Target, cytochrome b-c1 complex subunit 7 from Stramenopiles: MIGALAKLYQRQVGKSLRQLGLRYDDALVEVAEVNKAVSWLGKEEKVARQRRLVRASDLSFKRAYLPEDIQAIQEPMNFYLDDKVEEVRKLGDERNKLTKW

Starting nanobody, numbered sequentially along the chain: QVQLQESGGGLVQAGGSLRLSCAASGSISRIIMMGWYRQAPGKEREFVATIILGDITDYADSVKGRFTISRDNAKNTVYLQMNSLKPEDTAVYYCAVPIGLRHYRRGEAAYWGQGTQVTVSS

The two are predicted to dock like this:
Amino acid sequence: MIGALAKLYQRQVGKSLRQLGLRYDDALVEVAEVNKAVSWLGKEEKVARQRRLVRASDLSFKRAYLPEDIQAIQEPMNFYLDDKVEEVRKLGDERNKLTKW
Amino acid sequence: QVQLQESGGGLVQAGGSLRLSCAASGSISRIIMMGWYRQAPGKEREFVATIILGDITDYADSVKGRFTISRDNAKNTVYLQMNSLKPEDTAVYYCAVPIGLRHYRRGEAAYWGQGTQVTVSS
């Protein structure tokens, strides 16, 4: 039952993400692990991420949404940071083990 | 670095209403979601409500229909309107910035406020 509730919440959030042109991982809070993972993105990916965030902020301020044809081509469920954040966490754990005295 | 300051707590009779506020400060331009949690004495902190992207909301079943979360993006402030309060709503209420969309129901947050006491007398 937890999986079904998670799926429902993802669909609801996916609609809002699409309306503002955001991806799921654009919503991650910029703590150290996330910032490091962002630094591993290619230049074009970083620029595109930044442009999505700026556009969403502007839309939110104006209380507006993207046009429907633009909403349709958004990729809200593109999890472009998940694996990188997990790898940053693993590297930090290994470093802590090696430097723990 | 984000700092969260709750306000609006207090003592209220059962059936009454309170409105909590949480002001976020610091330089974080990409706070997409904010939420409320509560902890009653001797209990674990539990999810109350979250607001995502200014218009998507999610609520714990125990408060659905009685509590309303809202957000003023211009002020980086989130509100919790609590109506039809019950003694079991008595708790310290915490504002938080959840880590991400998979984390808010589990109470996994990057930043926490210091809390505001809400006491509902019978």

Every structure and outcome here comes from a computer prediction, not from an assay.

What does glycine in place of Leu53 do in the binder's CDR2?

Prediction: The variant is a poorer predicted binder than the reference, meaning the best design so far, here the starting nanobody. Leu53 only grazes the target's Leu20 and Leu22, yet the variant has no reliable pose. Glycine may leave the loop too flexible or a space unfilled. The reference stays.

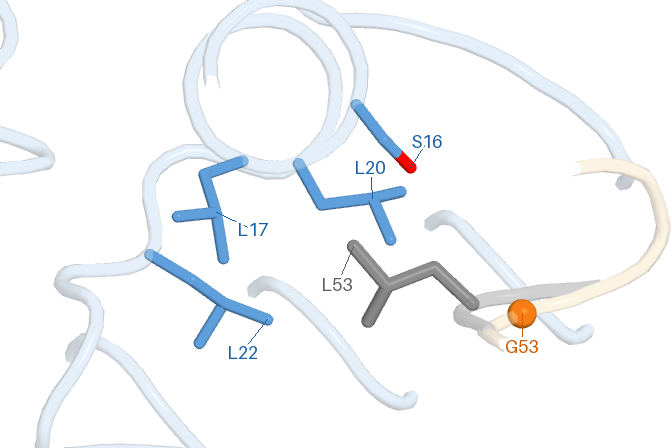
Glycine in place of Leu53 near target Leu20 and Leu22, with the old side chain gray, the new residue orange and the target blue. Each close-up shows one of several predicted models, with close polar atoms joined by dashes; the text goes by what most predictions agree on, which may be fewer bonds.

How does serine in place of Asp58, also in CDR2, compare?

Prediction: It is predicted to be harmless, with no gain either, and is not kept. Asp58 rests against the target's Tyr9 without a salt bridge, so its charge may matter little. The variant's pose is too uncertain to confirm this.

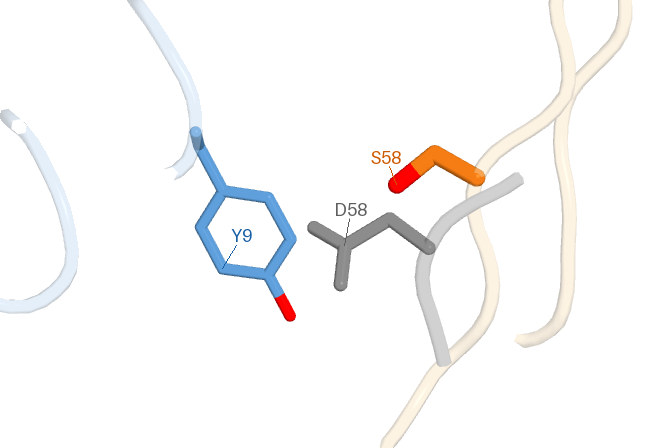
Serine in place of Asp58, with target Tyr9.

What about serine in place of Arg106 in CDR3?

Prediction: Binding is expected to stay about the same. Neither residue keeps a lasting contact with the target, which probably explains the indifference. Arg106 remains.

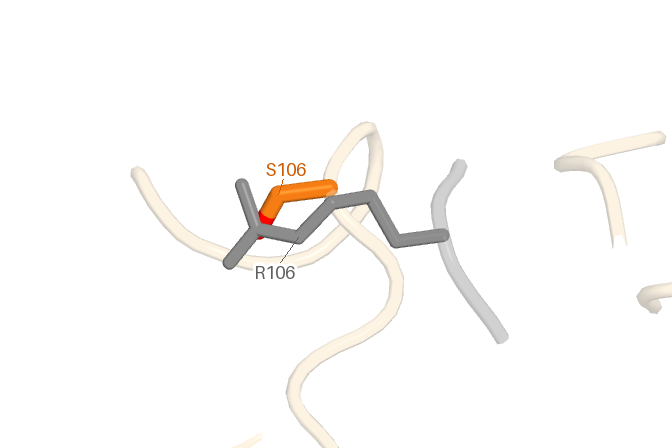
Serine in place of Arg106, with no target residue close enough to draw.

What follows from asparagine in place of Arg102 in CDR3?

Prediction: The substitution is predicted to destabilize the complex and is dropped. Arg102 lies against the target's Tyr24 and Phe79 and forms a salt bridge with its Asp82. Short, neutral asparagine offers neither that reach nor that charge, and the variant cannot be placed with confidence.

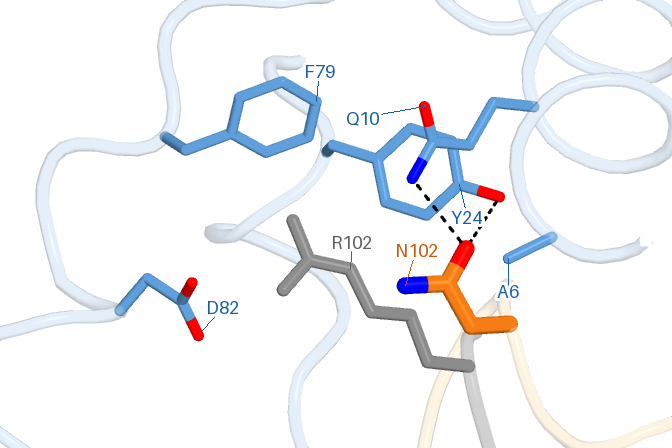
Asparagine in place of Arg102, with target residues including Tyr24, Phe79 and Asp82.

And tyrosine in place of Arg102?

Prediction: This variant is also less likely to bind, by the model, and its pose is uncertain. A ring could in principle meet the target's two aromatics, but it cannot form the salt bridge, which suggests that bulk alone is not enough. Arginine stays.

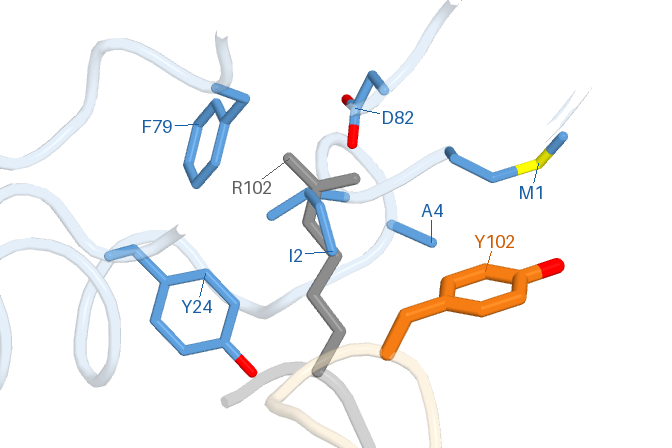
Tyrosine in place of Arg102, with target residues including Tyr24, Phe79 and Asp82.

What happens with alanine in place of Leu101 in CDR3?

Prediction: It is predicted to stabilize the complex greatly, and the variant becomes the reference. Leucine touches the target's Val13, Leu17, Tyr24 and Ala27, while alanine keeps only Tyr24. In CDR2, the backbone of Gly54 gains a hydrogen bond to target Ser60 and Ile56 reaches target Leu17, although Asp58 leaves target Tyr9. The smaller side chain seems to let the binder settle more closely against the target.

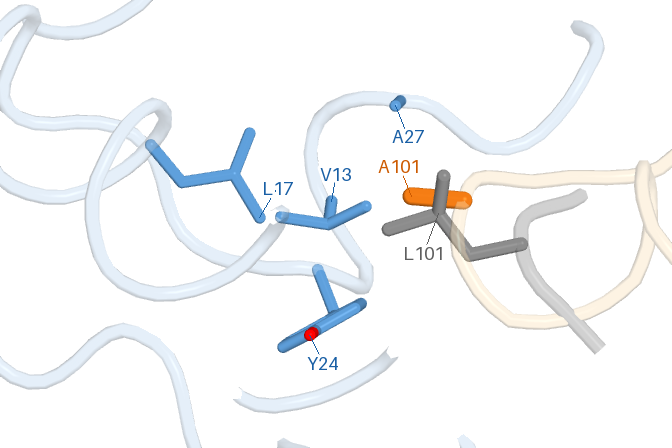
Alanine in place of Leu101, with target Val13, Leu17, Tyr24 and Ala27.

With Ala101 present, what does glutamate in place of the binder's Leu53 do?

Prediction: It is expected to hurt badly and is discarded. Leu53 now sits against Ala56 and Ser60 on a target helix. The variant has no dependable pose, but burying a negative charge against these small, neutral residues would plausibly be costly.

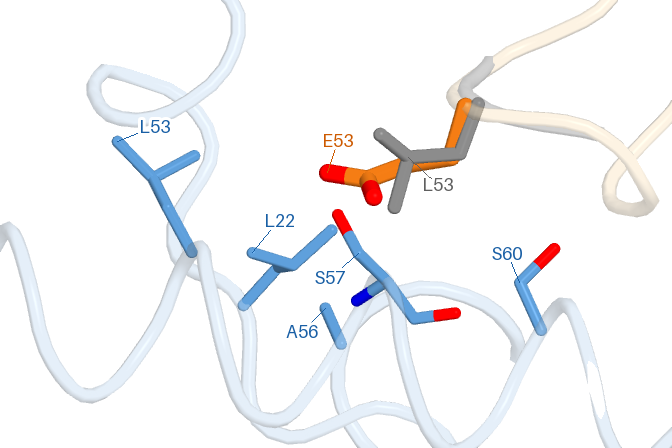
Glutamate in place of binder Leu53, laid onto the earlier design's pose, with target residues including Ala56 and Ser60.

How does asparagine in place of Arg102 fare in this background?

Prediction: The variant is a far poorer predicted binder, with no trustworthy pose. In the reference, Arg102 pairs with the target's Asp25 as well as Asp82, still lying against Tyr24 and Phe79. The added salt bridge may make it costlier to lose, and it is retained.

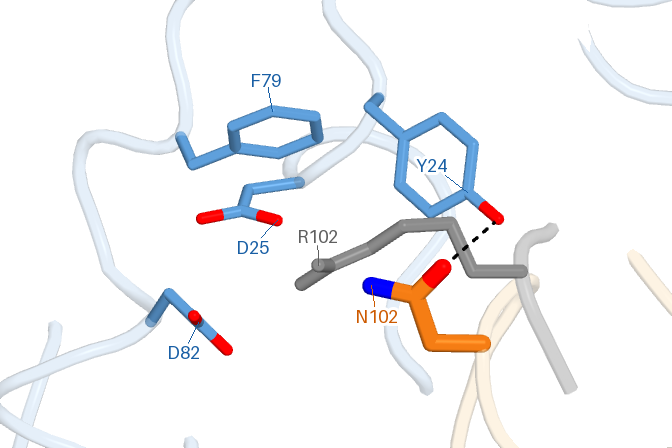
Asparagine in place of Arg102, with target Tyr24, Asp25, Phe79 and Asp82.

What is the effect of methionine in place of Arg102?

Prediction: It is predicted to be very harmful, so arginine stays. Methionine is long and flexible, like arginine's stem, but cannot pair with aspartates. The pose is again unresolved, yet all the replacements point to a need for positive charge with enough reach.

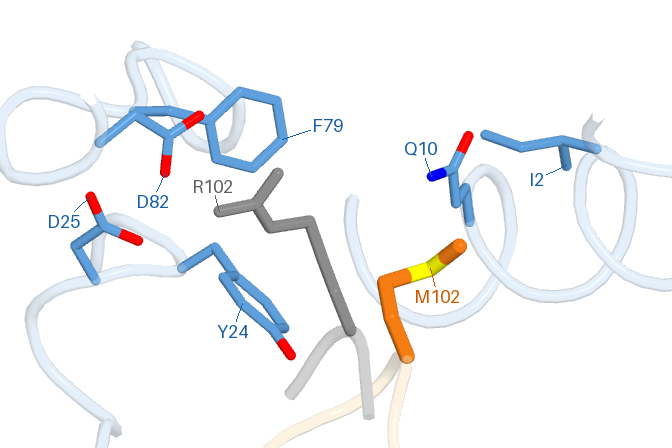
Methionine in place of Arg102, with target residues including Tyr24, Asp25, Phe79 and Asp82.

What changes with leucine in place of Ile99 in CDR3?

Prediction: The substitution is predicted to be helpful and is carried into the reference. Both residues make the same backbone-to-backbone hydrogen bond with the target's Val29. Elsewhere, binder Asp58 gains contact with target Val13. Moving the side chain's branch away from the backbone may ease the loop's fit, though the contacts do not clearly explain the gain.

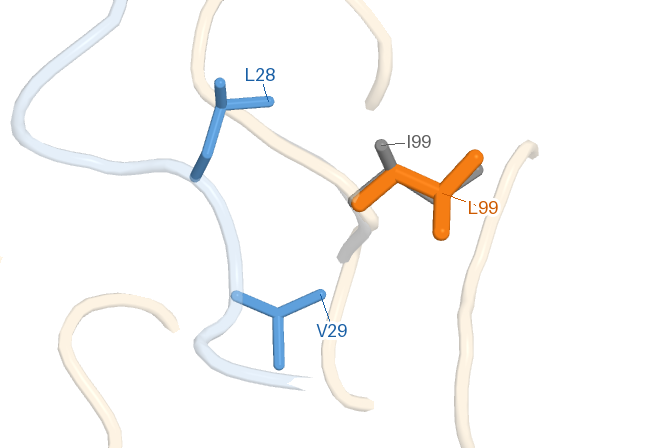
Leucine in place of Ile99, with target Leu28 and Val29.

What comes of phenylalanine in place of Ile32 in CDR1?

Prediction: The model makes this variant much less likely to bind, and it is set aside. The ring keeps isoleucine's contact with target Ala27 and adds the target's Leu53, but neighbouring binder Met33 loses its contact with Ala27. The extra bulk probably disturbs a close fit.

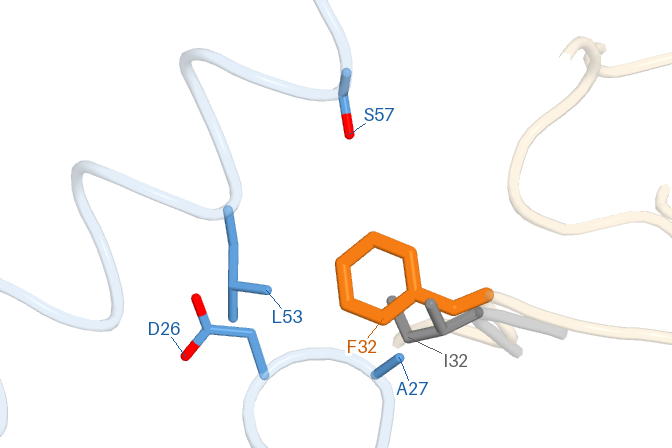
Phenylalanine in place of Ile32, with target residues including Ala27 and Leu53.

What about tyrosine in place of Ala101?

Prediction: It is predicted to destabilize the complex severely, so alanine remains. Ala101 tucks against the target's Tyr24, whereas the tyrosine variant finds no convincing pose. Since leucine also fares worse than alanine, space here appears limited.

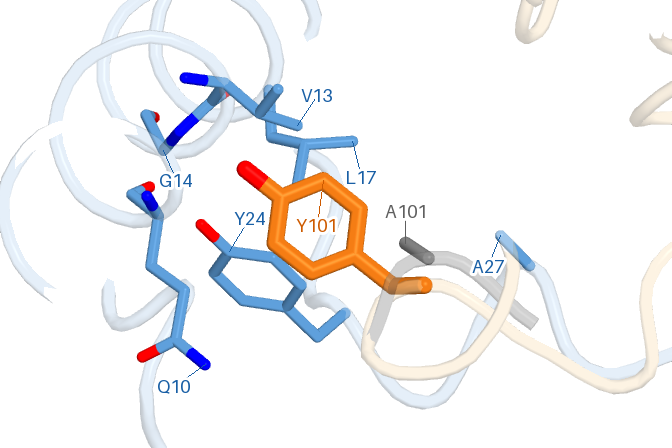
Tyrosine in place of Ala101, laid onto the earlier design's pose, with target residues including Val13, Leu17, Tyr24 and Ala27.

How does arginine in place of Asp55 affect CDR2?

Prediction: The variant is a better predicted binder and takes over as the reference. Aspartate merely brushes the target's Leu20, Ser60 and Tyr65. Arginine lies along Ser60, Arg63 and Tyr65, hydrogen bonding to Tyr65 and to the backbone of Leu59 and Ala64. The backbone of binder Leu53 also gains a hydrogen bond to target Ser60. With no salt bridge involved, the benefit likely comes from arginine's length and its hydrogen bond donors.

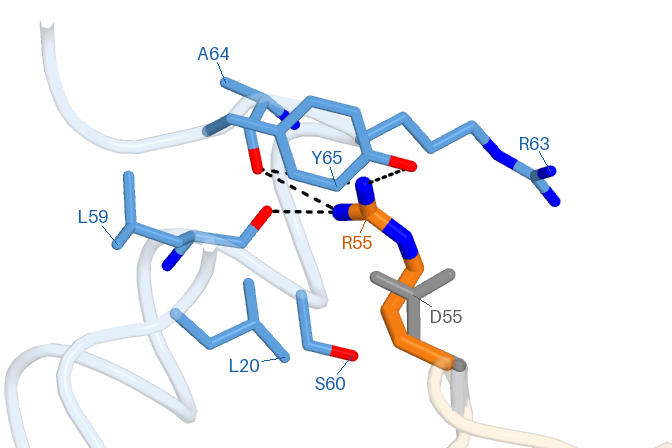
Arginine in place of Asp55, with target residues including Leu59, Ser60, Arg63, Ala64 and Tyr65.

What does phenylalanine in place of Ile56 do next door?

Prediction: It is expected to hurt and is not adopted. Isoleucine fits against the target's Ser16, Leu17 and Leu20, while the ring meets Val13 and Ser16, giving up both leucines. Binder Tyr104 replaces Asp58 against target Val13, and binder Arg30 loses the target's Leu53. A flat ring seems a poorer match for this helix face than a branched aliphatic chain.

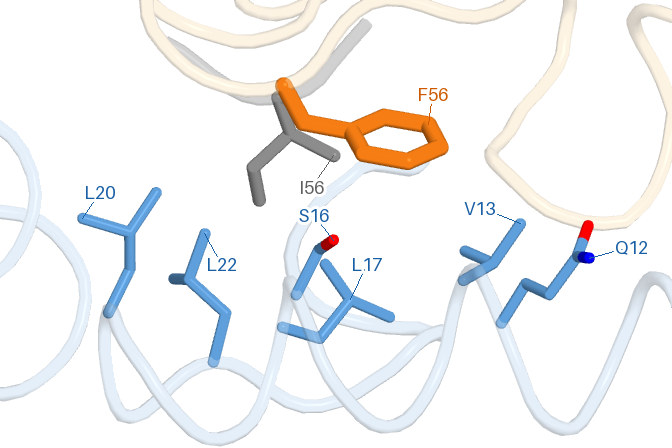
Phenylalanine in place of Ile56, with target residues including Val13, Ser16, Leu17 and Leu20.

And alanine in place of Gly54, in the same loop?

Prediction: Predicted binding is essentially unchanged, and glycine stays. Gly54 now only skims the target's Ser60, whereas Ala54 hydrogen bonds to it through the backbone. Binder Leu53 meanwhile trades its own backbone bond to Ser60 for simple packing, so the changes may cancel.

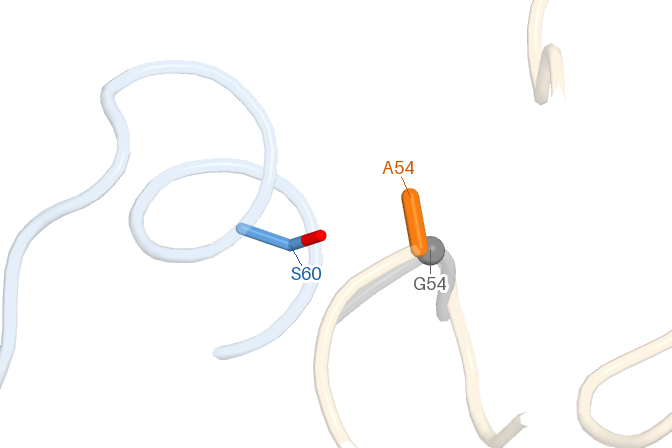
Alanine in place of Gly54, with target Ser60.

What results from asparagine in place of the binder's Leu53?

Prediction: It is predicted to be harmless but no better, and leucine is kept. Asparagine preserves the contact with target Ala56 and the backbone bond to Ser60. It also touches Leu22 and adds hydrogen bonds to Ser60 and the backbone of Ala56. Binder Arg30, however, loses the target's Gln50 and Leu53, perhaps offsetting these gains. Taken with glycine and glutamate, this suggests a preference for a neutral, medium-sized side chain.

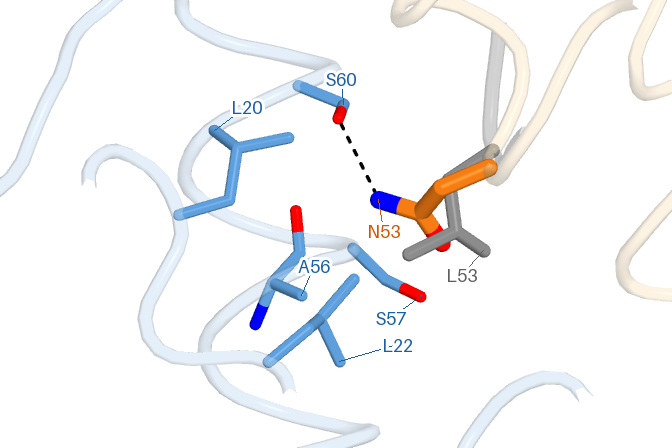
Asparagine in place of binder Leu53, with target residues including Leu22, Ala56 and Ser60.

How does phenylalanine in place of Ile52 in CDR2 fare?

Prediction: It is predicted to be very harmful and is rejected. Isoleucine lightly touches the target's Val13 and Leu17, and the ring adds only a glancing contact with Ala27. Binder Ile56 loses target Leu17, binder Arg30 loses target Leu53, and Tyr104 replaces Asp58 against target Val13. The ring may push neighbouring contacts out of alignment.

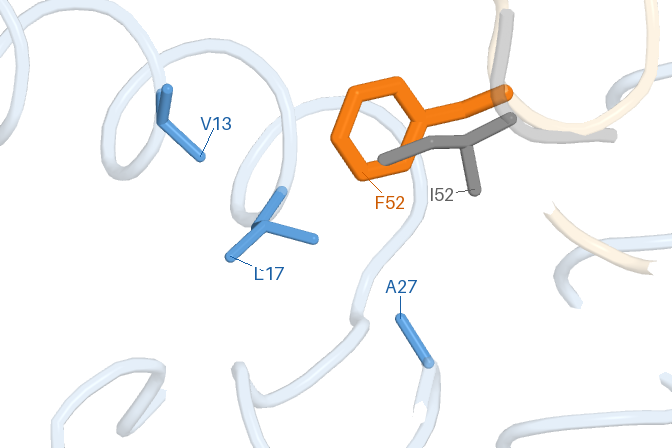
Phenylalanine in place of Ile52, with target Val13, Leu17 and Ala27.

What about leucine in place of Ile52?

Prediction: This variant is less likely to bind, by the model, so isoleucine remains. Leucine grazes the target's Leu17, Leu22 and Ala27 but no longer Val13, where binder Tyr104 again replaces Asp58. As the two isomers are the same size, shape seems to matter here as well as bulk.

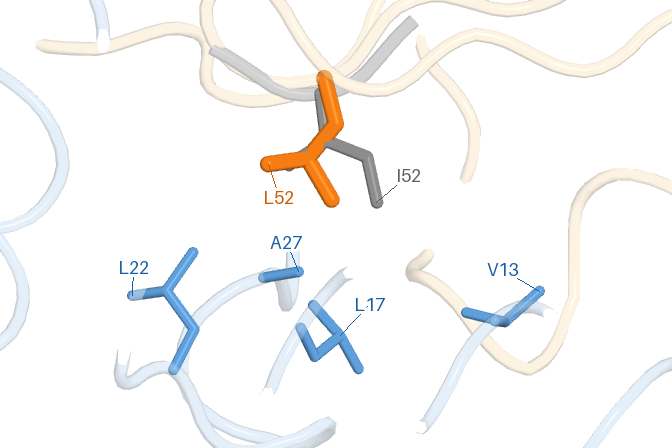
Leucine in place of Ile52, with target Val13, Leu17, Leu22 and Ala27.

What happens with serine in place of Ile56?

Prediction: It is predicted to destabilize the complex, and the reference stands. Serine has only faint contact with the target's Ser16, Gln19 and Leu20, and is probably too small and polar to cover the leucines. Binder Arg55 shifts toward target Arg63 and Ala64, losing its hydrogen bonds to Leu59 and Tyr65. Binder Tyr104 once more replaces Asp58 against target Val13.

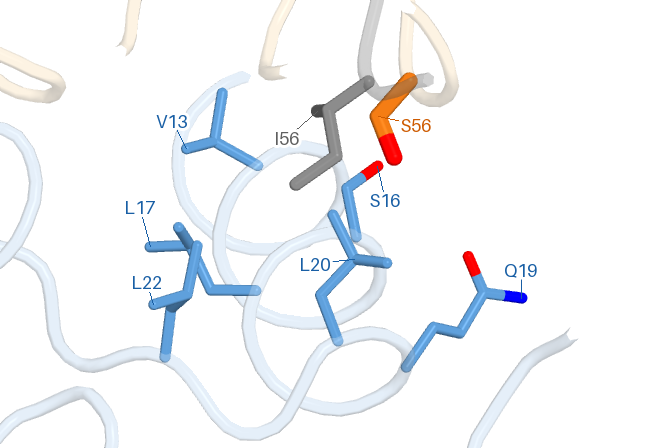
Serine in place of Ile56, with target residues including Ser16, Leu17, Gln19 and Leu20.

The best design carries arginine in place of Asp55, leucine in place of Ile99 and alanine in place of Leu101. It is a far better predicted binder than the starting nanobody, and its interface is modelled with confidence.

Final sequence: QVQLQESGGGLVQAGGSLRLSCAASGSISRIIMMGWYRQAPGKEREFVATIILGRITDYADSVKGRFTISRDNAKNTVYLQMNSLKPEDTAVYYCAVPLGARHYRRGEAAYWGQGTQVTVSS

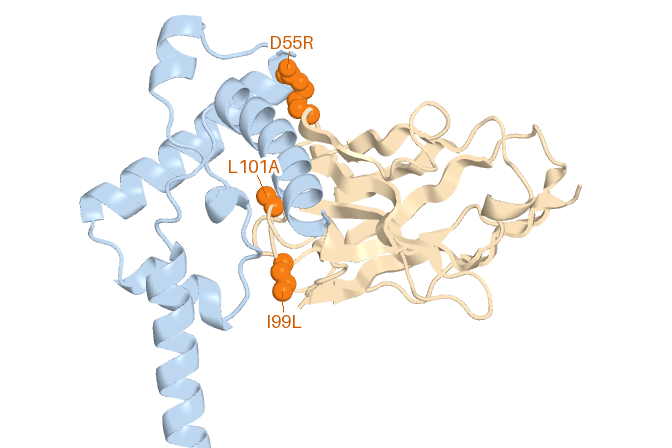
The whole final complex, with the target pale blue, the binder pale orange and the side chains that differ from the start as orange spheres.

For this target, the predictions favor a CDR3 with a small residue at 101 against target Tyr24 and arginine at 102, reaching target Asp25 and Asp82 past Tyr24 and Phe79. They prefer leucine to isoleucine at 99, where the backbone bonds to target Val29. In CDR2, they favor arginine at 55 for hydrogen bonds along the target's Leu59 to Tyr65 stretch, isoleucine at 56 against its Leu17 and Leu20, isoleucine at 52, and a neutral, medium-sized residue at 53. In CDR1, Ile32 suits target Ala27, while Arg30, never substituted, forms a salt bridge with target Glu30.

The predictions argue against aromatic rings at binder positions 32, 52, 56 and 101, neutral replacements at 102, glycine or glutamate at 53, and serine at 56. They are largely indifferent to the substitutions tried at 54, 58 and 106. Overall, they favor side chains that fit without displacing their neighbours, even when a larger one would touch more of the target.